# Side-chain substitutions in a minibinder against a bacterial PDZ domain-containing protein

Target sequence: MNGFGVQIPALKKQAKTPTVPVLNSNNTLEEDKSPTVEWLRNSLKSVDSEQEQSAYGLNSAAGVIVLGVWNKSPAVQNNGLKKGDVIIAVEGKPISTVKDFFIMNQNHQNKGRLEVVVMRNQSEKKLTIQTK

Starting binder sequence: DELRVLLTMMKQALSEASTEEMRSEARRLIRKIREAMRRGASSREVDYYFNRYLRFVTALRRAAA

Predicted complex (target, then binder):
């Protein structure tokens, strides 16, 4: 049993093939976009580009965009979320991603409501949204 | 702790799963999350498991449609 002498070099496991020629080499800029997720029947995604930051008037490339709403969602009713909002804080804590949002929601779920700050029409607006 | 929160969310997702394939996948993820909690997961592992949770919930919604 020889020491397996190893310094096993990295055999690089060549990852298989991406066969893509990256043709427009710059357009990989959006290849890792954040997934759209559903929450209380509304569609959300993390801000993940400077284009989104500019489009929504955000101070940084962080937050959770409300891409679509279901009008019967408790989070939409009673002057809640609207399509085009970007959630930037929950219960007084800034958030950057849908992960942050889901964690804050889970940590406060017994209350049946969340206090959020959204960017709407390029102004910050504080909302209390219902979650049940 | 983010993994403990994620574990709770995965258990809820398990209770909503409608097929045995989805329940089996959810149980596997729950076990891996528990193992990661015991080891002390890196921030990167937490993000990995959160993304697995999101994909699972997306699949749940499609199965219900």
């Amino acid at each position: 049993m020889n020491g397996f002498g190893v310094q096993i070099p990295a055999l690089k496991k060549q990852a298989k093939t991406p066969t893509v020629p990256v043709l427009n080499s710059n357009n990989t800029l959006e290849e890792d976009k954040s997934p759209t997720v559903e929450w209380l029947r509304n569609s959300l995604k993390s801000v993940d580009s400077e284009q989104e930051q500019s489009a929504y008037g955000l101070n940084s490339a962080a937050g959770v965009i409300v891409l679509g709403v279901w009008n019967k969602s408790p989070a939409v009713q009673n002057n809640g979320l609207k399509k085009g909002d970007v959630i930037i804080a929950v219960e007084g804590k800034p958030i950057s991603t849908v992960k942050d949002f889901f964690i804050m929601n889970q940590n406060h779920q017994n209350k049946g409501r969340l206090e959020v700050v959204v960017m709407r029409n390029q102004s910050e607006k504080k909302l209390t949204i219902q979650t049940k | 702790d983010e993994l403990r929160v994620l574990l709770t969310m995965m258990k809820q997702a398990l209770s909503e799963a409608s097929t045995e394939e989805m329940r089996s996948e959810a149980r596997r993820l729950i076990r891996k999350i528990r193992e990661a909690m015991r080891r002390g997961a890196s921030s990167r592992e937490v993000d990995y498991y959160f993304n697995r949770y999101l994909r699972f919930v997306t699949a749940l919604r499609r199965a219900a449609a």

The target sequence comes from a bacterial PDZ domain-containing protein, and the binder is a helical miniprotein of 65 residues. All structures and outcomes described here are computed predictions, with no experimental check.

The site centres on a target helix bearing V98, K99, F102, I103 and Q106, beside a strand bearing V37 and E38. From helix 1 of the starting binder, E2, V5 and M9 lie along the target helix. From binder helix 3, F50 and Y53 meet the same helix, while L54 rests on the strand. Salt bridges join binder E2 and D47 to target K99, and binder R61 to target E38.

Each variant makes one substitution in the current lead, meaning the best design so far, and is compared with it. The starting design is the first lead.

1. T58→N replaces a threonine in binder helix 3 that has no lasting contact with the target. The change seems to do nothing to predicted binding, and it is not kept. The binder shifts, and the asparagine only grazes target T36. Exchanging small polar side chains at the margin of the site probably offers little to gain or lose.

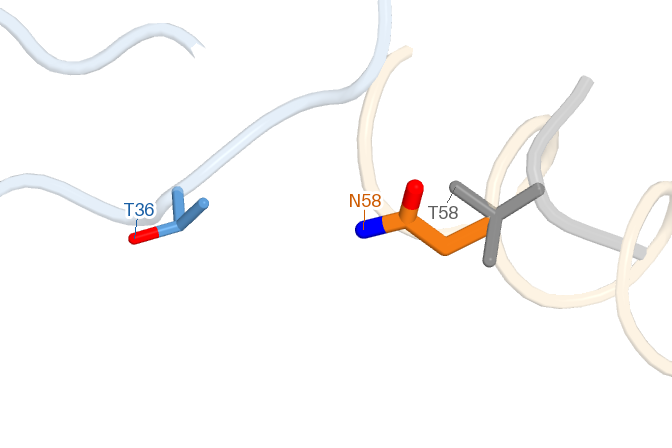
Binder T58→N near target T36, with the old side chain in gray, the new one in orange and the target residue in blue. The close-ups each come from a single predicted structure, whose polar contacts are dashed; only those that persist from model to model count as bonds in the text.

2. Y48→R puts a positive charge on binder helix 3, in place of a tyrosine that does not steadily touch the target. Predicted binding stays where it was, and the current lead stands. Although the pose shifts, the arginine finds no regular partner either, which plausibly explains the result.

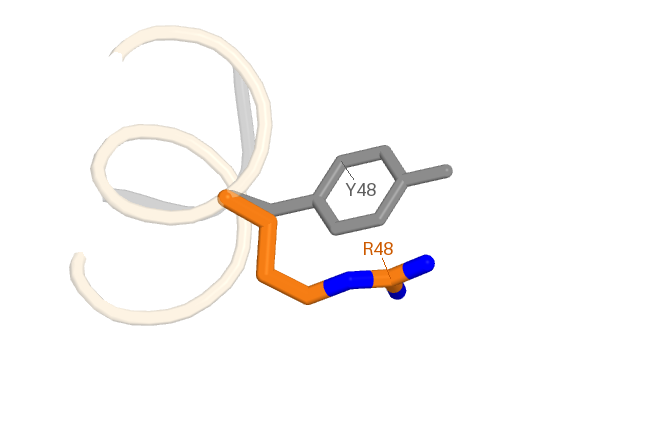
Binder Y48→R, with no target residue near enough to be drawn.

3. E2→D shortens a helix 1 glutamate that forms a salt bridge with target K99 and leans on target I103. Binding after this substitution is predicted to be reduced, so E2 stays. The aspartate still meets I103, but the salt bridge is gone, and in the shifted pose binder R61 no longer lies against target E38. Since the charge is the same, the likely shortcoming is reach: aspartate is one methylene shorter.

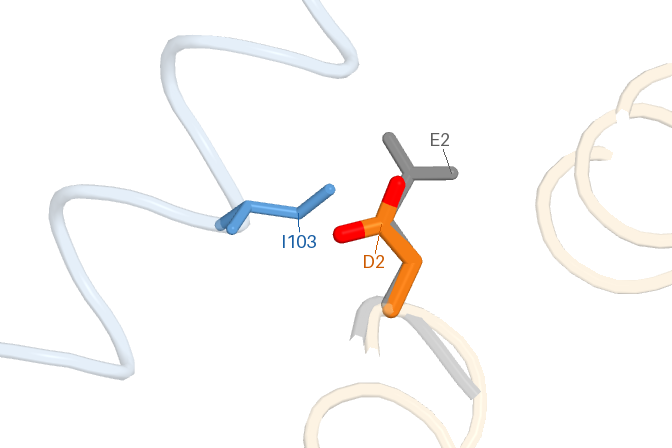
Binder E2→D beside target I103, with the previous binder superimposed on the new pose.

4. T8→Y places a large aromatic ring on helix 1, where threonine only brushes target Q106. For this variant, modelled binding deteriorates, and the threonine is retained. The binder can no longer be placed reliably on the target, so no new contacts can be assigned. One possibility is that the ring crowds the edge of the interface.

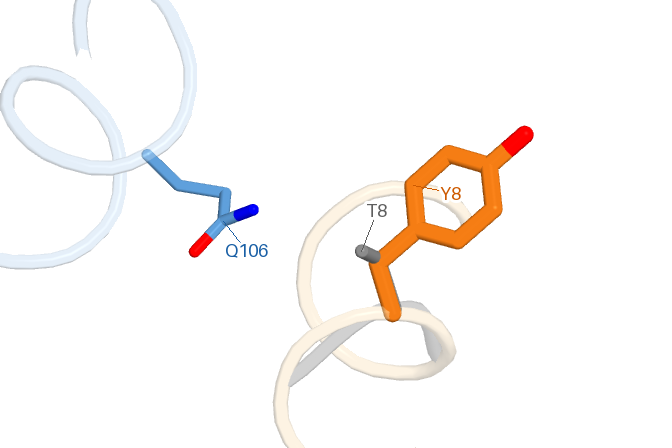
Binder T8→Y near target Q106, with the variant superimposed on the earlier design's pose.

5. T58→D brings a negative charge to helix 3, at the threonine that lacks a stable target partner. When introduced into this binder, it has no effect on predicted binding and is not adopted. The pose shifts, but the aspartate also makes no lasting contact. Together with the asparagine result, this suggests that position 58 contributes little to recognition.

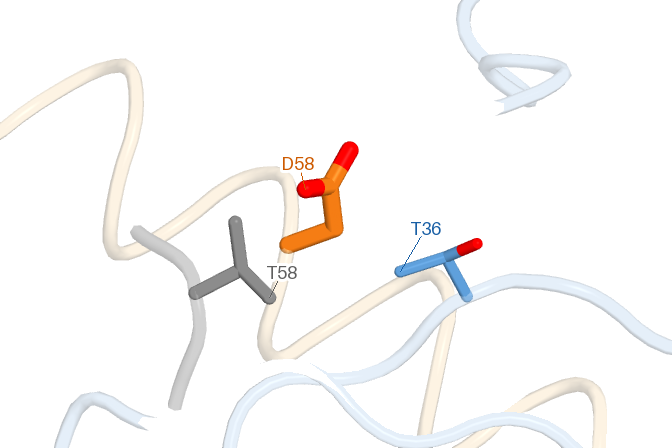
Binder T58→D, shown with target T36.

6. L54→F exchanges the helix 3 leucine resting on target V37 for an aromatic residue. The variant is predicted to outperform the current lead, and it takes over that role. The phenylalanine keeps V37 and also reaches target V98 and F102. As the pose adjusts, binder F50 leaves those two residues and settles against target I103. The broad, flat ring probably helps by spanning the nonpolar surface between the target's strand and helix.

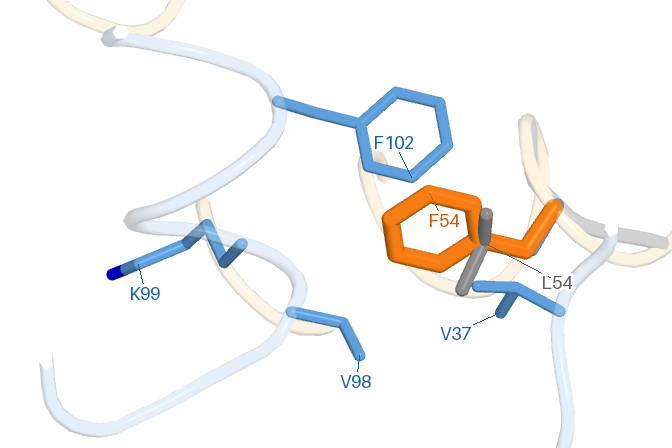
Binder L54→F among target V37, V98, K99 and F102, with the previous binder superimposed on the new pose.

7. F54→D replaces that ring, which lies against target V37, V98 and F102, with a short acidic side chain. The change seems to hurt predicted binding severely, and F54 is kept. No dependable pose emerges. Aspartate would cover little of this nonpolar patch, and burying its charge there would probably cost favorable interactions with water.

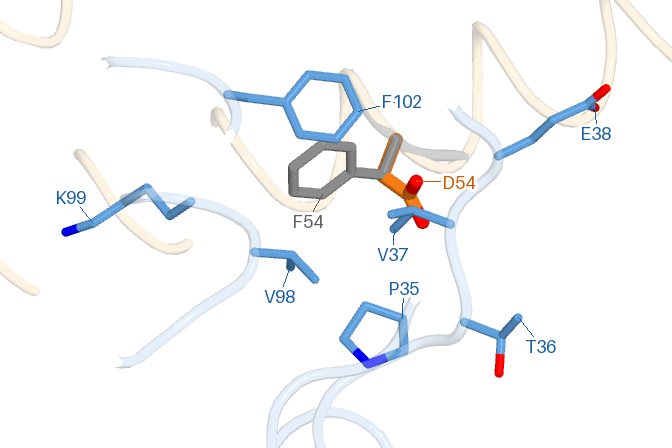
Binder F54→D superimposed on the earlier design's pose, with target residues including V37, V98, K99 and F102.

8. F50→Q puts a polar amide one turn earlier on helix 3, where phenylalanine sits against target K99 and I103. Here predicted binding gets much worse, and the current lead is unchanged. The variant's position on the target is uncertain. Glutamine is presumably a poor substitute for a ring that covers the isoleucine and the hydrocarbon stem of the lysine.

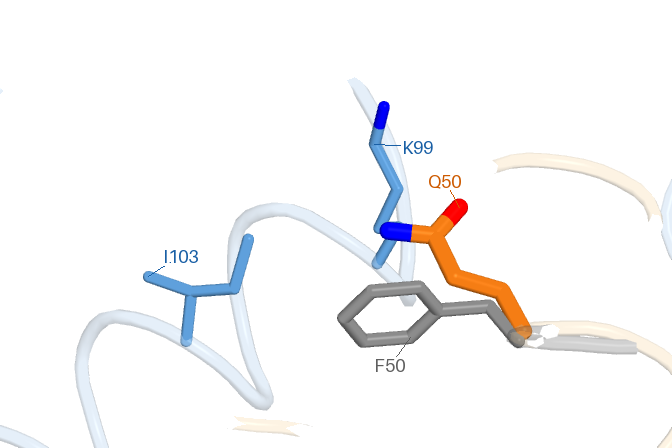
Binder F50→Q beside target K99 and I103, with the variant overlaid on the earlier design's pose.

9. M9→I alters a helix 1 methionine that, in the current lead, lies against target F102 and Q106. Computed binding after the substitution is sharply reduced, so M9 remains. The isoleucine only skims both residues. In the shifted pose, binder F54 gains contact with target P35 and K99, evidently without making up the loss. Isoleucine is nonpolar too, but it is shorter and branches near the backbone, so it probably lacks the necessary reach.

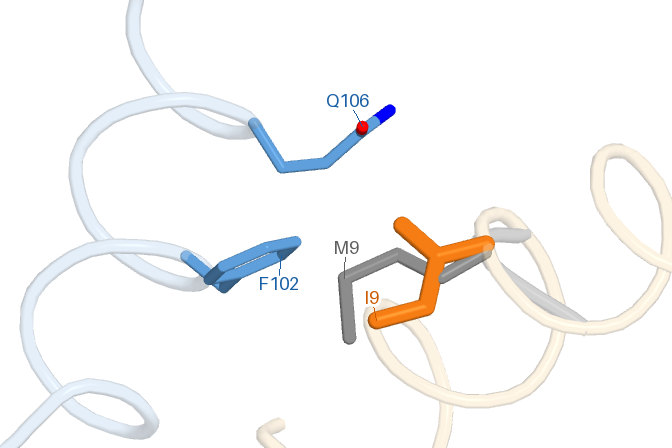
Binder M9→I beside target F102 and Q106, with the previous binder overlaid on the new pose.

10. M9→N swaps the same methionine, the partner of target F102 and Q106, for a small amide. For this variant, binding is expected to deteriorate greatly, and it is set aside. The binder adopts a different pose, in which the asparagine meets F102 but not Q106. Both replacements at position 9 are shorter than methionine, which supports the inference that a long, flexible side chain suits it.

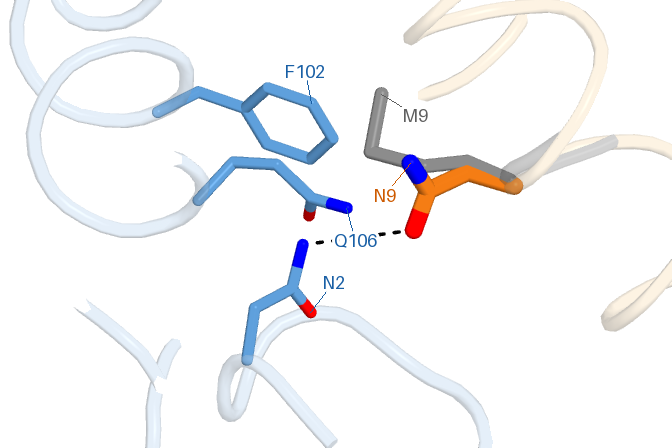
Binder M9→N with target N2, F102 and Q106, the previous binder being overlaid on the new pose.

11. V5→L enlarges the helix 1 valine that nestles against target I103 and Q106. In this binder, the substitution strongly impairs predicted binding and is not carried forward. The prediction yields no trustworthy arrangement of the complex. Leucine adds a carbon and moves the branch point outward, which may be more than the space between the helices allows.

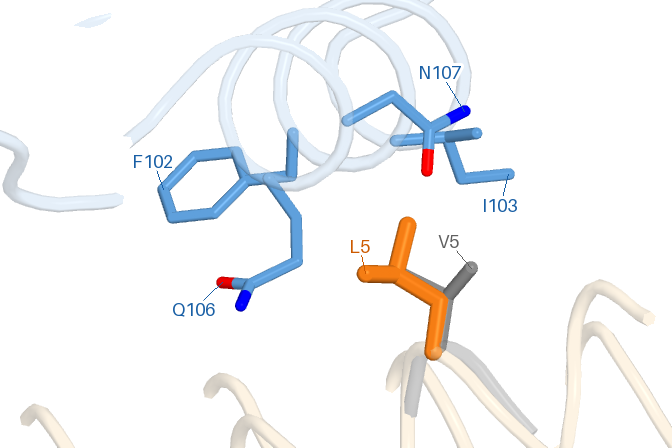
Binder V5→L near target F102, I103, Q106 and N107, with the variant overlaid on the earlier design's pose.

12. V5→I also adds a carbon next to target I103 and Q106, but preserves valine's branching near the backbone. On assessment, the variant underperforms the current lead in predicted binding, so valine stays. The isoleucine retains both contacts while the pose shifts. The loss is smaller than with leucine, suggesting that a valine-like shape softens the cost of extra bulk.

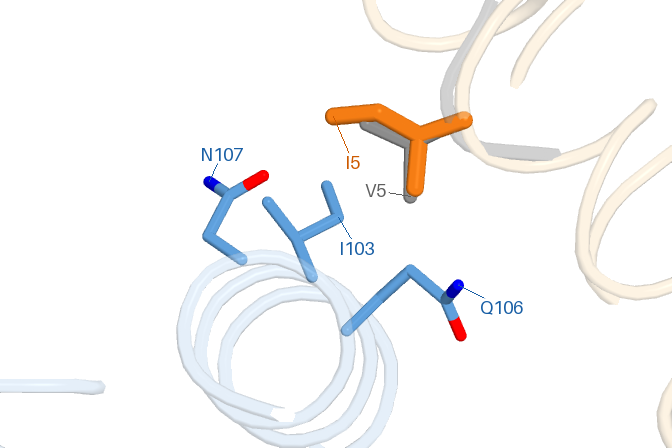
Binder V5→I beside target I103, Q106 and N107.

13. Y48→R is now made in the lead carrying F54, where the tyrosine still has no regular target contact. The change seems to help predicted binding, and the variant becomes the current lead. The arginine lies against target D32 and forms a salt bridge with it. As the pose shifts, binder F54 adds target P35 and K99, binder Y53 leaves target F102, and binder E2 comes near the like charge of target D100. The new charge pair probably contributes to the gain. The same substitution is neutral in variant 2, so F54 may seat the binder in a way that brings D32 within reach.

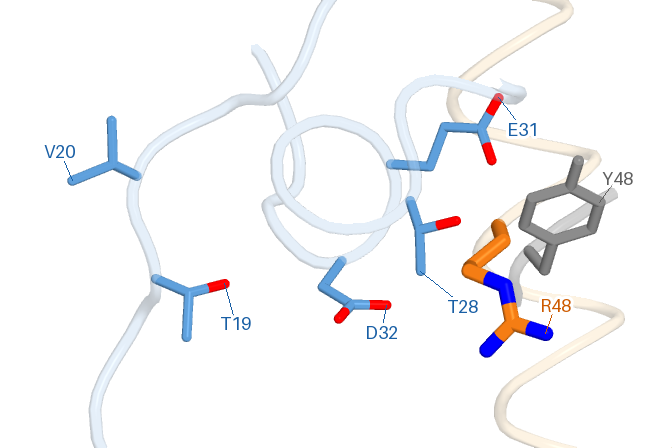
Binder Y48→R with target T19, V20, T28, E31 and D32.

14. A65→Q changes the binder's C-terminal residue, a loop alanine with no sustained target contact. Predicted binding gets better, and this variant becomes the current lead. The glutamine makes no sustained contact either, and binder R48 loses its close packing against target D32 while keeping the salt bridge. The contacts do not explain the gain.

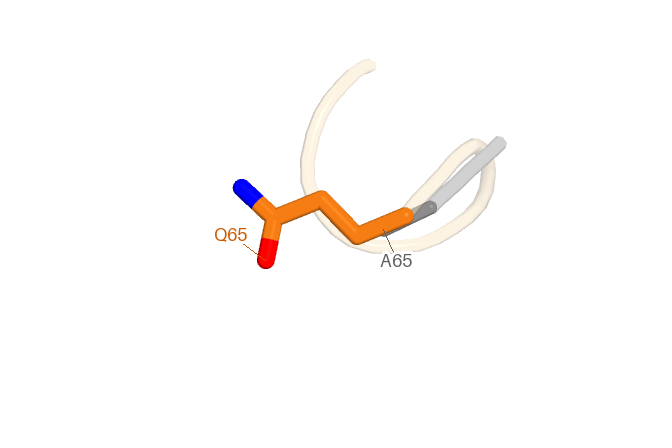
Binder A65→Q, with the previous binder superimposed on the new pose and no target residue near enough to be drawn.

15. F54→L restores the original leucine where the ring now touches target P35, V37, V98, K99 and F102. Modelled binding after this substitution is greatly reduced, and F54 is retained. Leucine holds only V37 and F102. The pose shifts, binder F50 moves from target I103 back to V98 and F102, and binder M9 loses target F102. The ring at position 54 thus appears both to cover its own patch and to influence where other binder side chains sit.

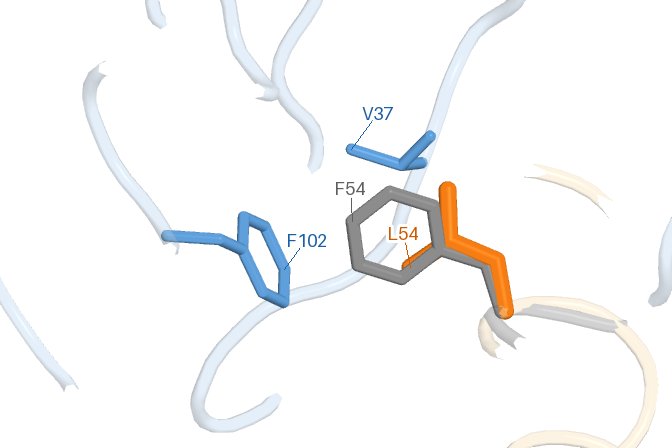
Binder F54→L beside target V37 and F102, with the previous binder superimposed on the new pose.

16. V5→M introduces a long, unbranched side chain where valine meets target I103 and Q106. For this variant, predicted binding deteriorates badly, and the current lead stands. The methionine keeps I103 but loses Q106. As with leucine and isoleucine, the likely difficulty is fitting a larger residue into a space suited to a compact one.

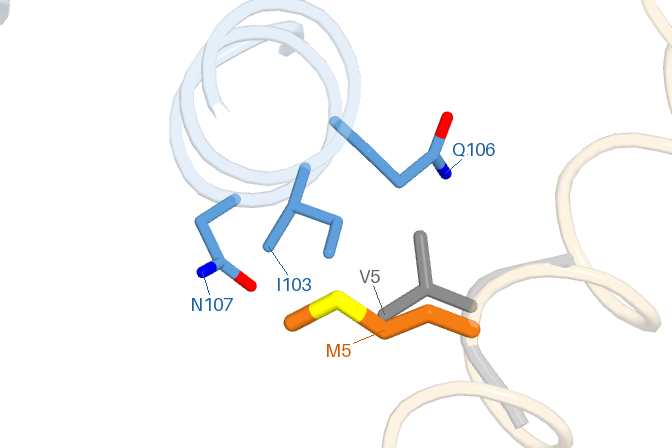
Binder V5→M beside target I103, Q106 and N107.

17. F54→V puts a small branched residue in place of the ring that contacts target P35, V37, V98, K99 and F102. Once introduced, it severely impairs computed binding and is not kept. The binder takes a different pose, with the valine touching only V37. Read alongside the leucine and aspartate results, this suggests that the position needs breadth as well as nonpolar character.

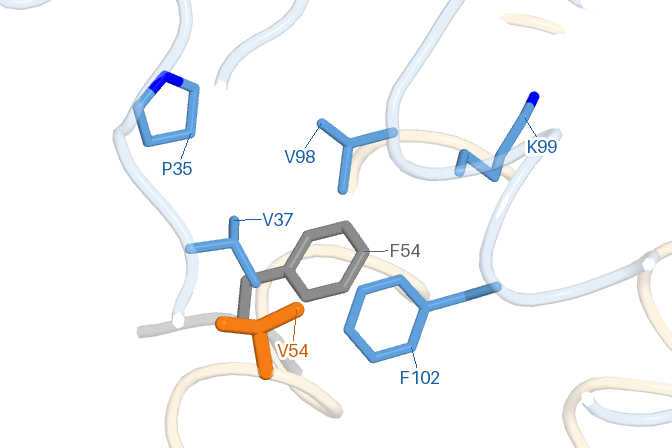
Binder F54→V among target P35, V37, V98, K99 and F102.

The best design overall is variant 14, which carries L54→F, Y48→R and A65→Q. It is predicted to bind far better than the starting design, and its interface is modelled with confidence.

Final binder sequence: DELRVLLTMMKQALSEASTEEMRSEARRLIRKIREAMRRGASSREVDRYFNRYFRFVTALRRAAQ

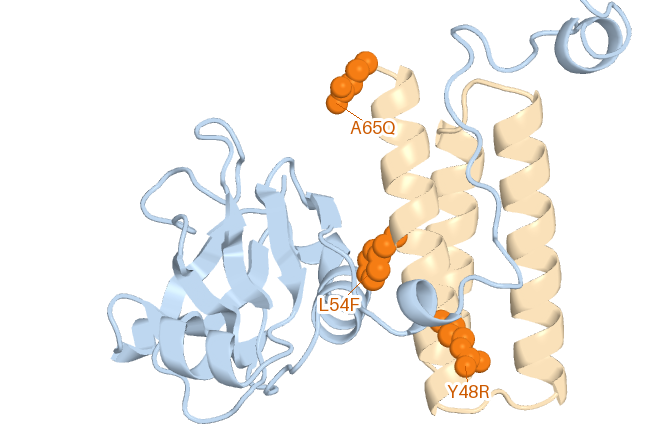
The whole final complex, with the target in pale blue, the binder in pale orange and the side chains that differ from the start as orange spheres.

Against this target, the predictions favor a closely fitted nonpolar core. On binder helix 3, they favor phenylalanine at position 54, spanning target P35, V37, V98, K99 and F102, and another at position 50, against target K99 and I103. On binder helix 1, they favor a compact valine at position 5, against target I103 and Q106, and a long, flexible methionine at position 9, reaching target F102 and Q106.

Around that core, they favor complementary charges with enough reach. Binder E2 and D47 pair with target K99, with glutamate preferred to aspartate at position 2. Binder R44 and R48 pair with target D32, though the benefit of R48 appears only with F54 present. In the final model, binder N51 hydrogen-bonds to the target backbone at E31 and K33, binder R55 does so at target E30, and binder R52 rests on target E31. No variant tests R44, D47, N51, R52 or R55. Glutamine at binder position 65 is favored for no evident structural reason, while position 58 is indifferent to the substitutions tried.

The predictions argue against smaller or charged residues at binder position 54, a polar amide at 50, shorter side chains at 2 or 9, added bulk at 5 and a large ring at 8.